# Mutating a minibinder against a Eubacteriales protein

The target is a polymerase/histidinol phosphatase N-terminal domain-containing protein from Eubacteriales, possibly just one domain of it: MTFDFHTHTVYSPGTFRPHGKGTMEENVRAAVEKGLDAVAISDHGPGHLFYGEDRNKLPEMREEIRRLQEKYPQIRIFLSVEANVIQNHGNCLDVQPEEFSRYDFVLAGYHFGTLHAHMLGNWMDSRGIRLPGTRRALTRANTAMNIAAVRSNNLRMLTHPGDKGRVDMAALARACAETDTWMEISTWHSHLTVEEIRIAMKEDVKFVISSDAHTPDRVGSFEGGLARAFEAGLPTERIVNIEER

The starting minibinder has 63 residues: MVTKLELPPEDFDILLFFMLYLNTPSFSVSVKFDEEKDRYKFTINIKDPETGERYEYEVFIPR

Predicted complex (target, then binder):
């Protein structure tokens, strides 16, 4: 494994409980210790009610990346964001199109804690709380807004697709393939699942295995994602961040 | 019927948000602290709009 695209820091601070728990330097050191060629700092988008990054701190985040890159020349250090998919209109994200240039690349995904009409229904469905008669409508709505997001933006990767918001995975994977958007196999989350990988791999899409680390000790931890990829029969050439020795 | 769930601390924020902002006649959340087990107990009540049947969930979150 060569690159961890998905790590969080104290720049996703939390409101009632801590969320991202390490400094940028701690994540970089953990990536260096794991022998990675690159790591991204990809804190949550600013529209998240409880743990979104502060837009006003982005200049200091960029300056800190610059200092760290000088201190750790052996690893490439990227500034990114895990934007929130929040709606099926405009650019669909809590990160505006004019803000994209502030980052080296942009990730996007669905999370609880954004102001979205389907947040309650999706939370209930994901927690096994009974939702009579609503599953198809949620699946359609979630699928439409994720597809709209990947078609409306230059996204590098869609994070943990299918987590917290049920989707038509075949339709989403087709849209990702058409837009050269990668699909995440998250180690932290249970998504993509083995079955979701088997559905998505029928489309001409590429995959990334990431840590989604919220603490430095989990940076570069890929075992759970690798295990699911191998069980699904995903060829290693379909995984962007894997390299043969 | 009362269904019991144990959820991680990450769900505390969203349950509190539901309790404060999303109460309706068909959906309500309340909370109390269980001193004996040192945890939060959220109680969720849901009414099925088509059948009128009510469901109750007890959700336990560690302190």
């Amino acid at each position: 494994m060569t690159f961890d695209f998905h790590t969080h820091t104290v720049y996703s601070p939390g409101t009632f409980r801590p969320h991202g728990k390490g400094t940028m330097e701690e994540n970089v050191r953990a990536a260096v210790e794991k022998g990675l060629d690159a790591v991204a700092i990809s804190d949550h988008g600013p529209g998240h009610l409880f743990y979104g990054e502060d837009r006003n701190k982005l200049p200091e985040m960029r300056e800190e990346i610059r200092r760290l890159q000088e201190k750790y020349p052996q690893i490439r250090i990227f500034l990114s964001v895990e934007a929130n998919v929040i709606q099926n209109h405009g650019n669909c994200l809590d990160v505006q199109p004019e803000e994209f240039s502030r980052y080296d690349f942009v990730l996007a995904g669905y999370h609880f804690g954004t102001l979205h009409a389907h947040m309650l229904g999706n939370w209930m469905d994901s927690r096994g709380i009974r939702l009579p008669g609503t599953r198809r409508a949620l699946t359609r709505a979630n699928t439409a807004m994720n597809i709209a997001a990947v078609r409306s933006n230059n996204l590098r990767m869609l994070t943990h697709p299918g987590d917290k918001g049920r989707v038509d995975m075949a339709a989403l994977a087709r849209a990702c393939a058409e837009t050269d958007t990668w699909m995440e196999i998250s180690t932290w989350h249970s998504h993509l699942t083995v079955e979701e990988i088997r559905i998505a791999m029928k489309e001409d899409v590429k995959f990334v295995i990431s840590s989604d680390a919220h603490t430095p000790d989990r940076v570069g931890s890929f075992e759970g994602g690798l295990a699911r990829a191998f069980e699904a029969g995903l060829p290693t050439e379909r995984i962007v961040n894997i390299e043969e020795r | 019927m009362v269904t019991k769930l144990e959820l991680p601390p990450e769900d505390f924020d969203i349950l509190l948000f539901f309790m404060l902002y999303l109460n309706t006649p068909s959906f309500s959340v309340s909370v109390k602290f269980d001193e004996e087990k040192d945890r939060y107990k959220f109680t969720i009540n849901i009414k099925d709009p088509e059948t009128g049947e009510r469901y109750e969930y007890e959700v336990f979150i560690p302190r």

The target site is largely hydrophobic. A helical stretch supplies Met119, Leu120, Trp123, Met124 and Arg127, while loops add residues including Phe16, Arg17, Phe50, Phe112 and Ile129. The binder meets them with its first helix and several strands.

All structures and effects here are computed rather than measured, with each outcome drawn from a comparison of modelled interfaces. Each step mutates the parent sequence, meaning the best design so far, and is judged against it.

1. What do Leu5Val and Leu15Asp do? Leu5, in the binder's first strand, rests on target Ile129, and helical Leu15 on target Trp123. Prediction: the pair is expected to reduce affinity greatly, and no reliable pose emerges. Placing a charge against tryptophan is a plausible cost, though Val5 may contribute.

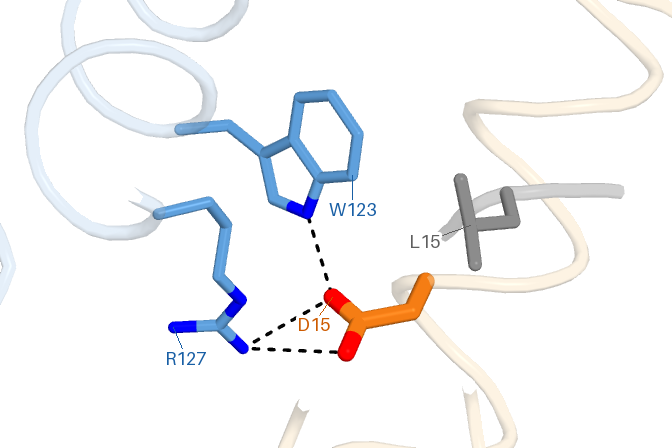
Leu15Asp near target Trp123 and Arg127, with the old side chain gray, the new one orange and target residues blue. Dashes in these pictures mark polar contacts in a single prediction; the text counts only contacts that most of the models share.

2. How do Leu7Val, Asp13Phe and Arg63Tyr fare? First-strand Leu7 contacts target Trp123 and Arg127, helical Asp13 meets target Phe16 and Phe50, and loop residue Arg63 grazes target Arg17. Prediction: this is a poorer predicted binder. Its placement is uncertain, so contacts cannot explain the decline.

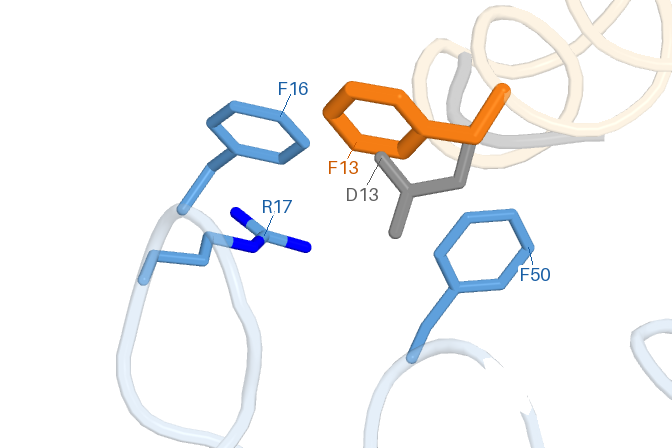
Asp13Phe with target Phe16, Arg17 and Phe50.

3. What about Asp13Trp with Pro62Val? Asp13 lies against target Phe16 and Phe50, while fourth-strand Pro62 brushes target Arg17. Prediction: the mutations are predicted to impair binding severely, leaving no dependable pose. Tryptophan may be too bulky here, even among aromatic neighbours.

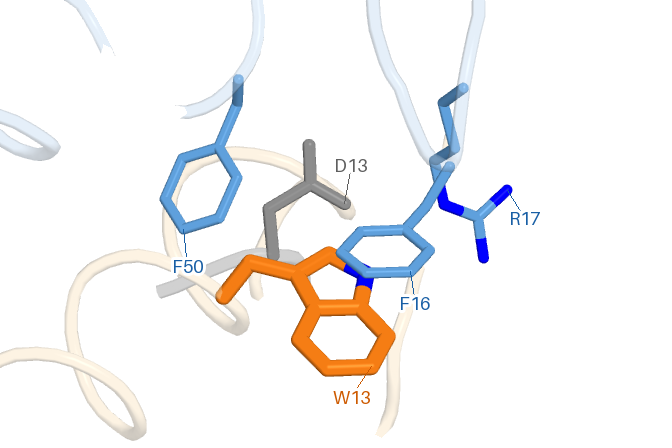
Asp13Trp laid onto the parent's pose, with target Phe16, Arg17 and Phe50.

4. What follows from Leu7Ala and Arg63Ala? Leu7 leans on target Trp123 and Arg127, whereas Arg63 only just reaches target Arg17. Prediction: the variant is a far poorer predicted binder, with no settled position. Losing leucine's nonpolar bulk seems the likelier cause.

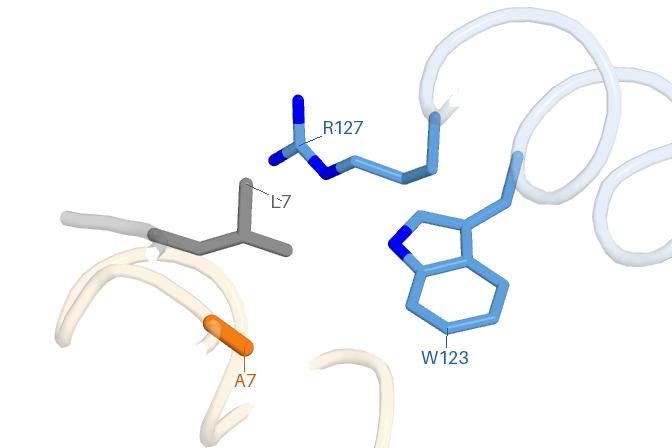
Leu7Ala beside target Trp123 and Arg127.

5. How do Pro9Glu, Ile14Pro and Phe27Tyr affect the interface? In the helix, Pro9 skims target Arg17 and Ile14 nestles against target Phe112, Met119 and Trp123. Second-strand Phe27 touches target Leu120. Prediction: they are expected to reduce affinity sharply, and the pose is unresolved. Proline lacks a backbone NH and may distort the helix at position 14.

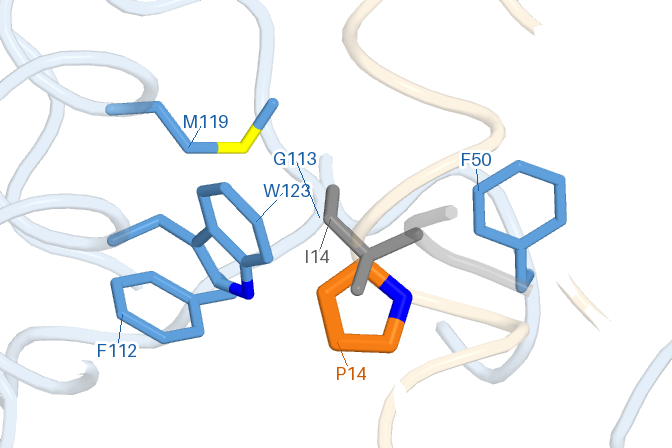
Ile14Pro with target Phe50, Phe112, Met119 and Trp123.

6. What happens with Leu15Trp and Tyr40Ala? Leu15 sits against target Trp123, and third-strand Tyr40 lightly touches target Arg17. Prediction: this is a much poorer predicted binder, without a trustworthy pose. Trp15 might crowd the interface, or removing Tyr40's ring might loosen the binder's fold.

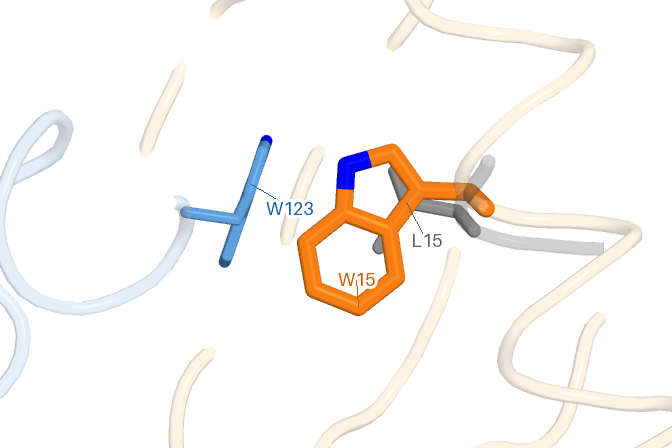
Leu15Trp beside target Trp123.

7. What do Leu16His and Asp48Tyr change? Helical Leu16 contacts target Phe16, and third-strand Asp48 grazes target Pro132. Prediction: the pair is expected to enhance affinity and enters the parent sequence. His16 keeps the Phe16 contact. Tyr48 lies against target Arg130 and Pro132 and hydrogen-bonds to Arg130's backbone, while binder Glu53 gains a salt bridge to that arginine. A ring with a polar tip plausibly suits this loop, though neither mutation is tested alone.

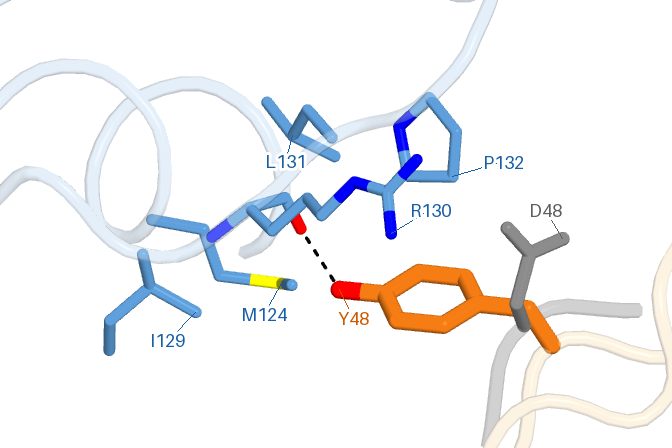
Asp48Tyr with target Ile129, Arg130, Leu131 and Pro132.

8. Where do Asp11Tyr, Leu15Phe and Tyr48Met lead? Helical Asp11 hydrogen-bonds to target Trp123 and pairs with target Arg127. Leu15 also meets Trp123, and Tyr48 holds the target's Arg130 loop. Prediction: they are predicted to impair binding greatly, with no clear pose. The new side chains cannot reproduce the salt bridge or Tyr48's hydroxyl, which may explain the loss.

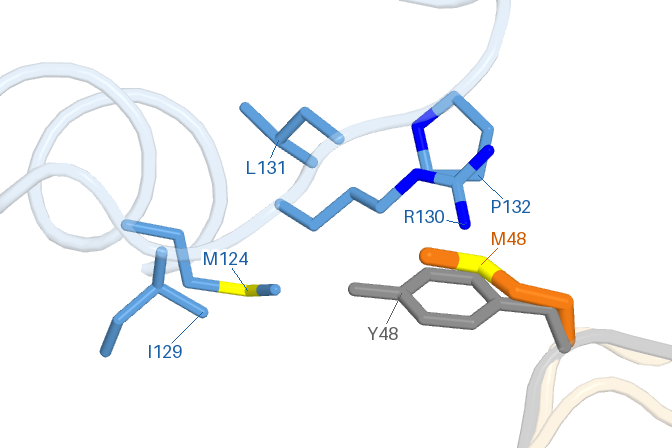
Tyr48Met laid onto the parent's pose, near target Ile129, Arg130 and Pro132.

9. What does adding hydroxyls through Phe12Tyr and Phe27Tyr do? Helical Phe12 touches target Phe16, and Phe27 target Leu120. Prediction: the result is a far poorer predicted binder. Tyr12 keeps its partner, but Tyr27 shifts to target Met124. Target Arg130 also loses its packing with binder Tyr48 and its salt bridge with binder Glu53, suggesting that small polar additions can disturb contacts elsewhere.

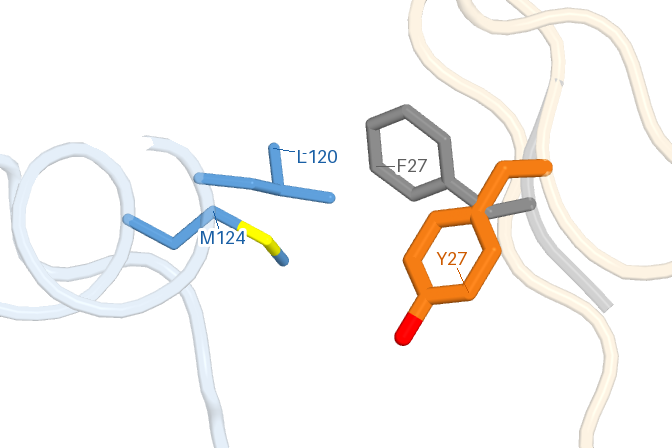
Phe27Tyr with target Leu120 and Met124.

10. How do Phe18Val, Phe27Leu and Tyr48Phe compare with the parent sequence? Helical Phe18 covers target Leu120 and Trp123, Phe27 shares Leu120, and Tyr48 engages target Arg130 and Pro132. Prediction: the set is expected to reduce affinity substantially, and the binder cannot be placed reliably. Smaller side chains may leave gaps around Leu120, and Phe48 has no hydroxyl to offer the loop.

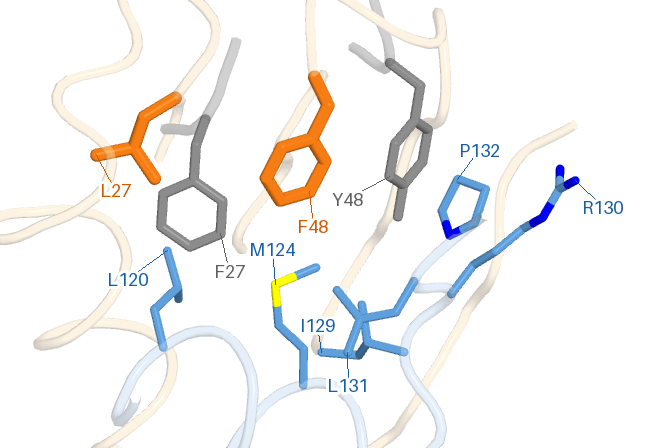
Tyr48Phe and Phe27Leu laid onto the parent's pose, with target Leu120, Met124, Arg130 and Pro132.

11. What does Leu7Gln do alone? In the current parent sequence, Leu7 rests against target Arg127. Prediction: it is predicted to impair binding severely, yielding no credible pose. Polar glutamine probably substitutes badly for leucine's hydrophobic surface, consistent with the declines in variants carrying the smaller valine or alanine.

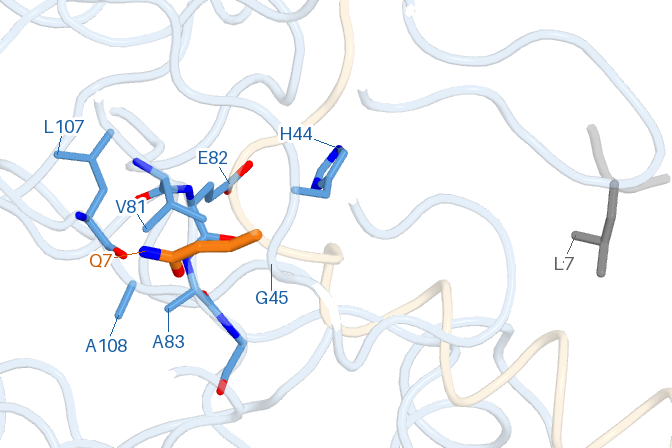
Leu7Gln laid onto the parent's pose, with target residues including His44, Glu82, Asn84 and Leu107.

12. And Phe27Met alone? The original ring contacts target Leu120. Prediction: this is a much poorer predicted binder. Met27 still reaches Leu120, so the contacts do not explain the drop. Phenylalanine's flat, wholly nonpolar ring may fit best, which would also agree with the tyrosine and leucine variants.

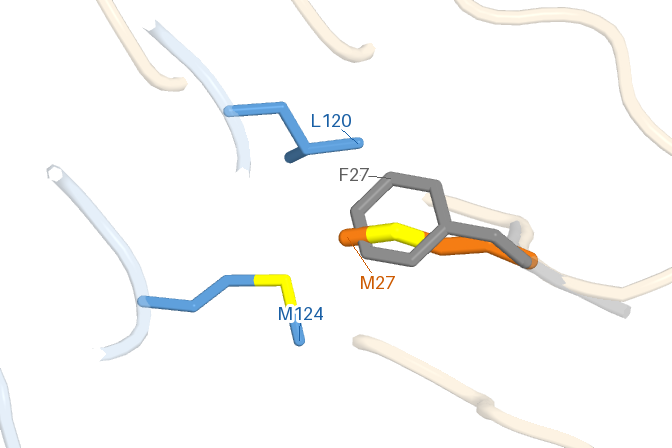
Phe27Met beside target Leu120 and Met124.

13. What is the effect of Pro62Lys? Pro62's backbone now hydrogen-bonds to target Arg17. Prediction: the mutation is predicted to improve binding and is carried forward. Lys62 only brushes Arg17, and binder Glu53 loses its salt bridge to target Arg130. These contacts offer no explanation for the gain.

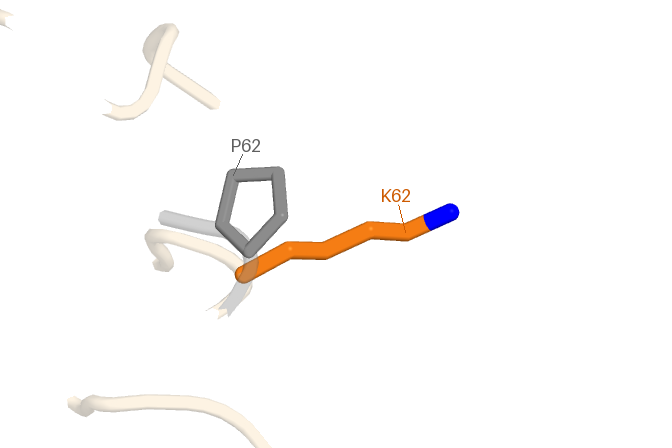
Pro62Lys, with no target residue close enough to be drawn.

14. What comes of Met19Glu, Thr24Ser and Ile44Leu? Helical Met19 and loop residue Thr24 have no steady target partner, while third-strand Ile44 touches target Trp123. Prediction: this is a better predicted binder and becomes the parent sequence. Leu44 retains Trp123, and Glu19 and Ser24 remain unengaged. Elsewhere, binder Glu10 gains a salt bridge to target Lys164, and binder Phe12 and Ile14 pick up target Arg17 and Met119, respectively. Binder Pro9 leaves Arg17, and binder Pro49 leaves target Pro132. The helix may sit more favorably, but no single mutation can take credit.

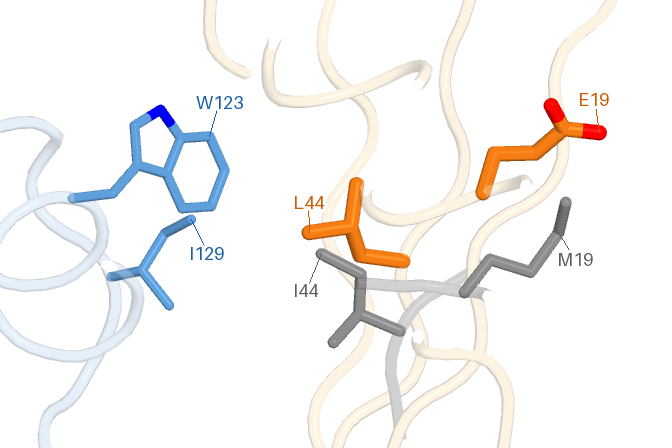
Ile44Leu and Met19Glu with target Trp123 and Ile129.

15. How do Leu44Ile, Tyr48Asp and Arg63Tyr play out? Leu44 meets target Trp123, Tyr48 holds target Arg130 and Pro132, and Arg63 has no lasting contact. Prediction: they are expected to reduce affinity. Ile44 keeps Trp123, but neither Asp48 nor Tyr63 steadily engages the target. Binder Phe27 gains target Met124, while binder Leu20 loses target Phe16. Releasing the Arg130 loop is a likely cost, in line with step 7.

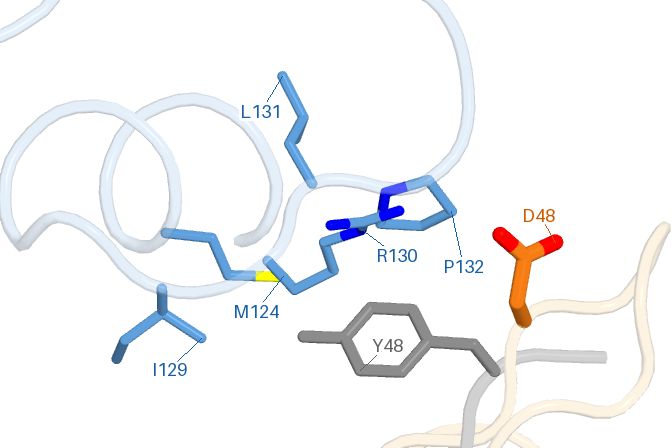
Tyr48Asp with target Ile129, Arg130, Leu131 and Pro132.

16. What if the helix carries Asp11Tyr and Asp13Ile? Asp11 forms a salt bridge with target Arg127, and Asp13 adjoins target Phe16 and Phe50. Prediction: the pair is predicted to impair binding greatly. The binder adopts a different pose, with Tyr11 on target Trp123 and Ile129 and Ile13 lacking a steady partner. The aspartates may help orient the helix in a way that extra hydrophobic surface cannot.

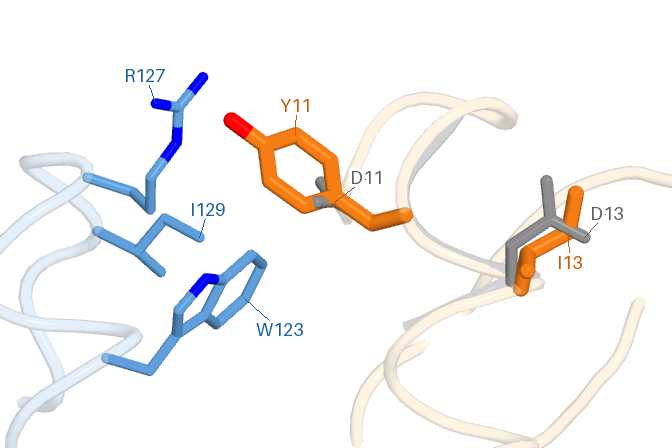
Asp11Tyr and Asp13Ile, with the old binder laid onto the new pose beside target Trp123, Arg127 and Ile129.

17. What do Leu7Tyr, Tyr48Arg and Arg63Asn bring? Leu7 contacts target Trp123 and Arg127, Tyr48 lies along the target's Arg130 loop, and Arg63 lacks a steady partner. Prediction: the variant is a far poorer predicted binder, with an uncertain pose. Tyr7 may be too large, and target Arg130 may repel binder Arg48.

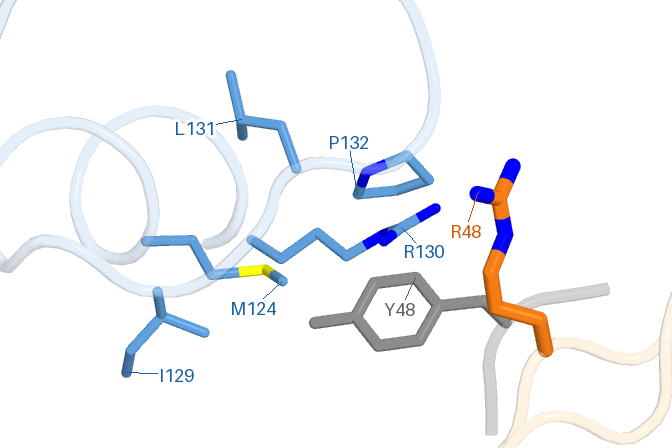
Tyr48Arg laid onto the parent's pose, near target Ile129, Arg130 and Pro132.

The best design comes from step 14 and carries Leu16His, Met19Glu, Thr24Ser, Ile44Leu, Asp48Tyr and Pro62Lys. It is a far better predicted binder than the start, with a confidently modelled interface.

Final sequence: MVTKLELPPEDFDILHFFELYLNSPSFSVSVKFDEEKDRYKFTLNIKYPETGERYEYEVFIKR

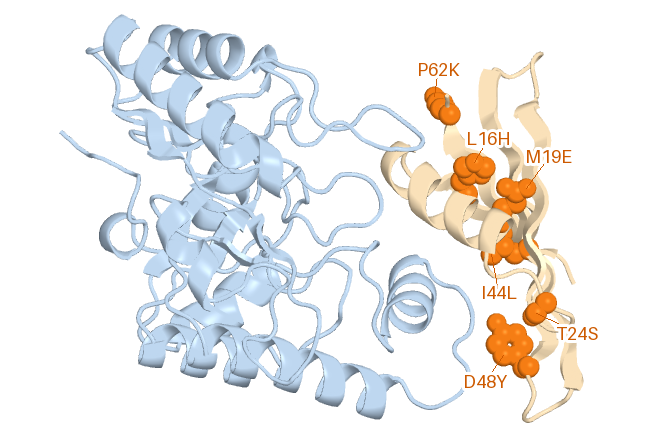
The final complex, with the target pale blue, the binder pale orange and side chains that differ from the start as orange spheres.

For this target, the predictions favor closely fitted hydrophobic side chains. Binder Leu7, Ile14, Leu15, Phe18 and Leu44 surround target Trp123. Binder Phe17 covers target Leu49, Phe50 and Met119, and binder Phe27 meets target Leu120. Single mutations give the clearest support for keeping leucine at 7 and phenylalanine at 27.

Around that core, the favored design sets acidic Glu10 and Asp11 against target Arg127, with Glu10 also reaching target Lys164. Binder Phe12, Asp13, His16 and Leu20 gather at target Phe16. Tyrosines at 48, 55 and 57 combine packing with hydrogen bonds along the target's Arg130 loop. Lysine is preferred over proline at 62, for no evident reason.

The predictions argue against making position 7 polar or replacing Phe27. With less certainty, because these mutations come in groups, they also discourage resizing Leu7, shrinking Phe18, proline at 14, charge or extra bulk at 15, large hydrophobic residues at 11 and 13, and giving up Tyr48.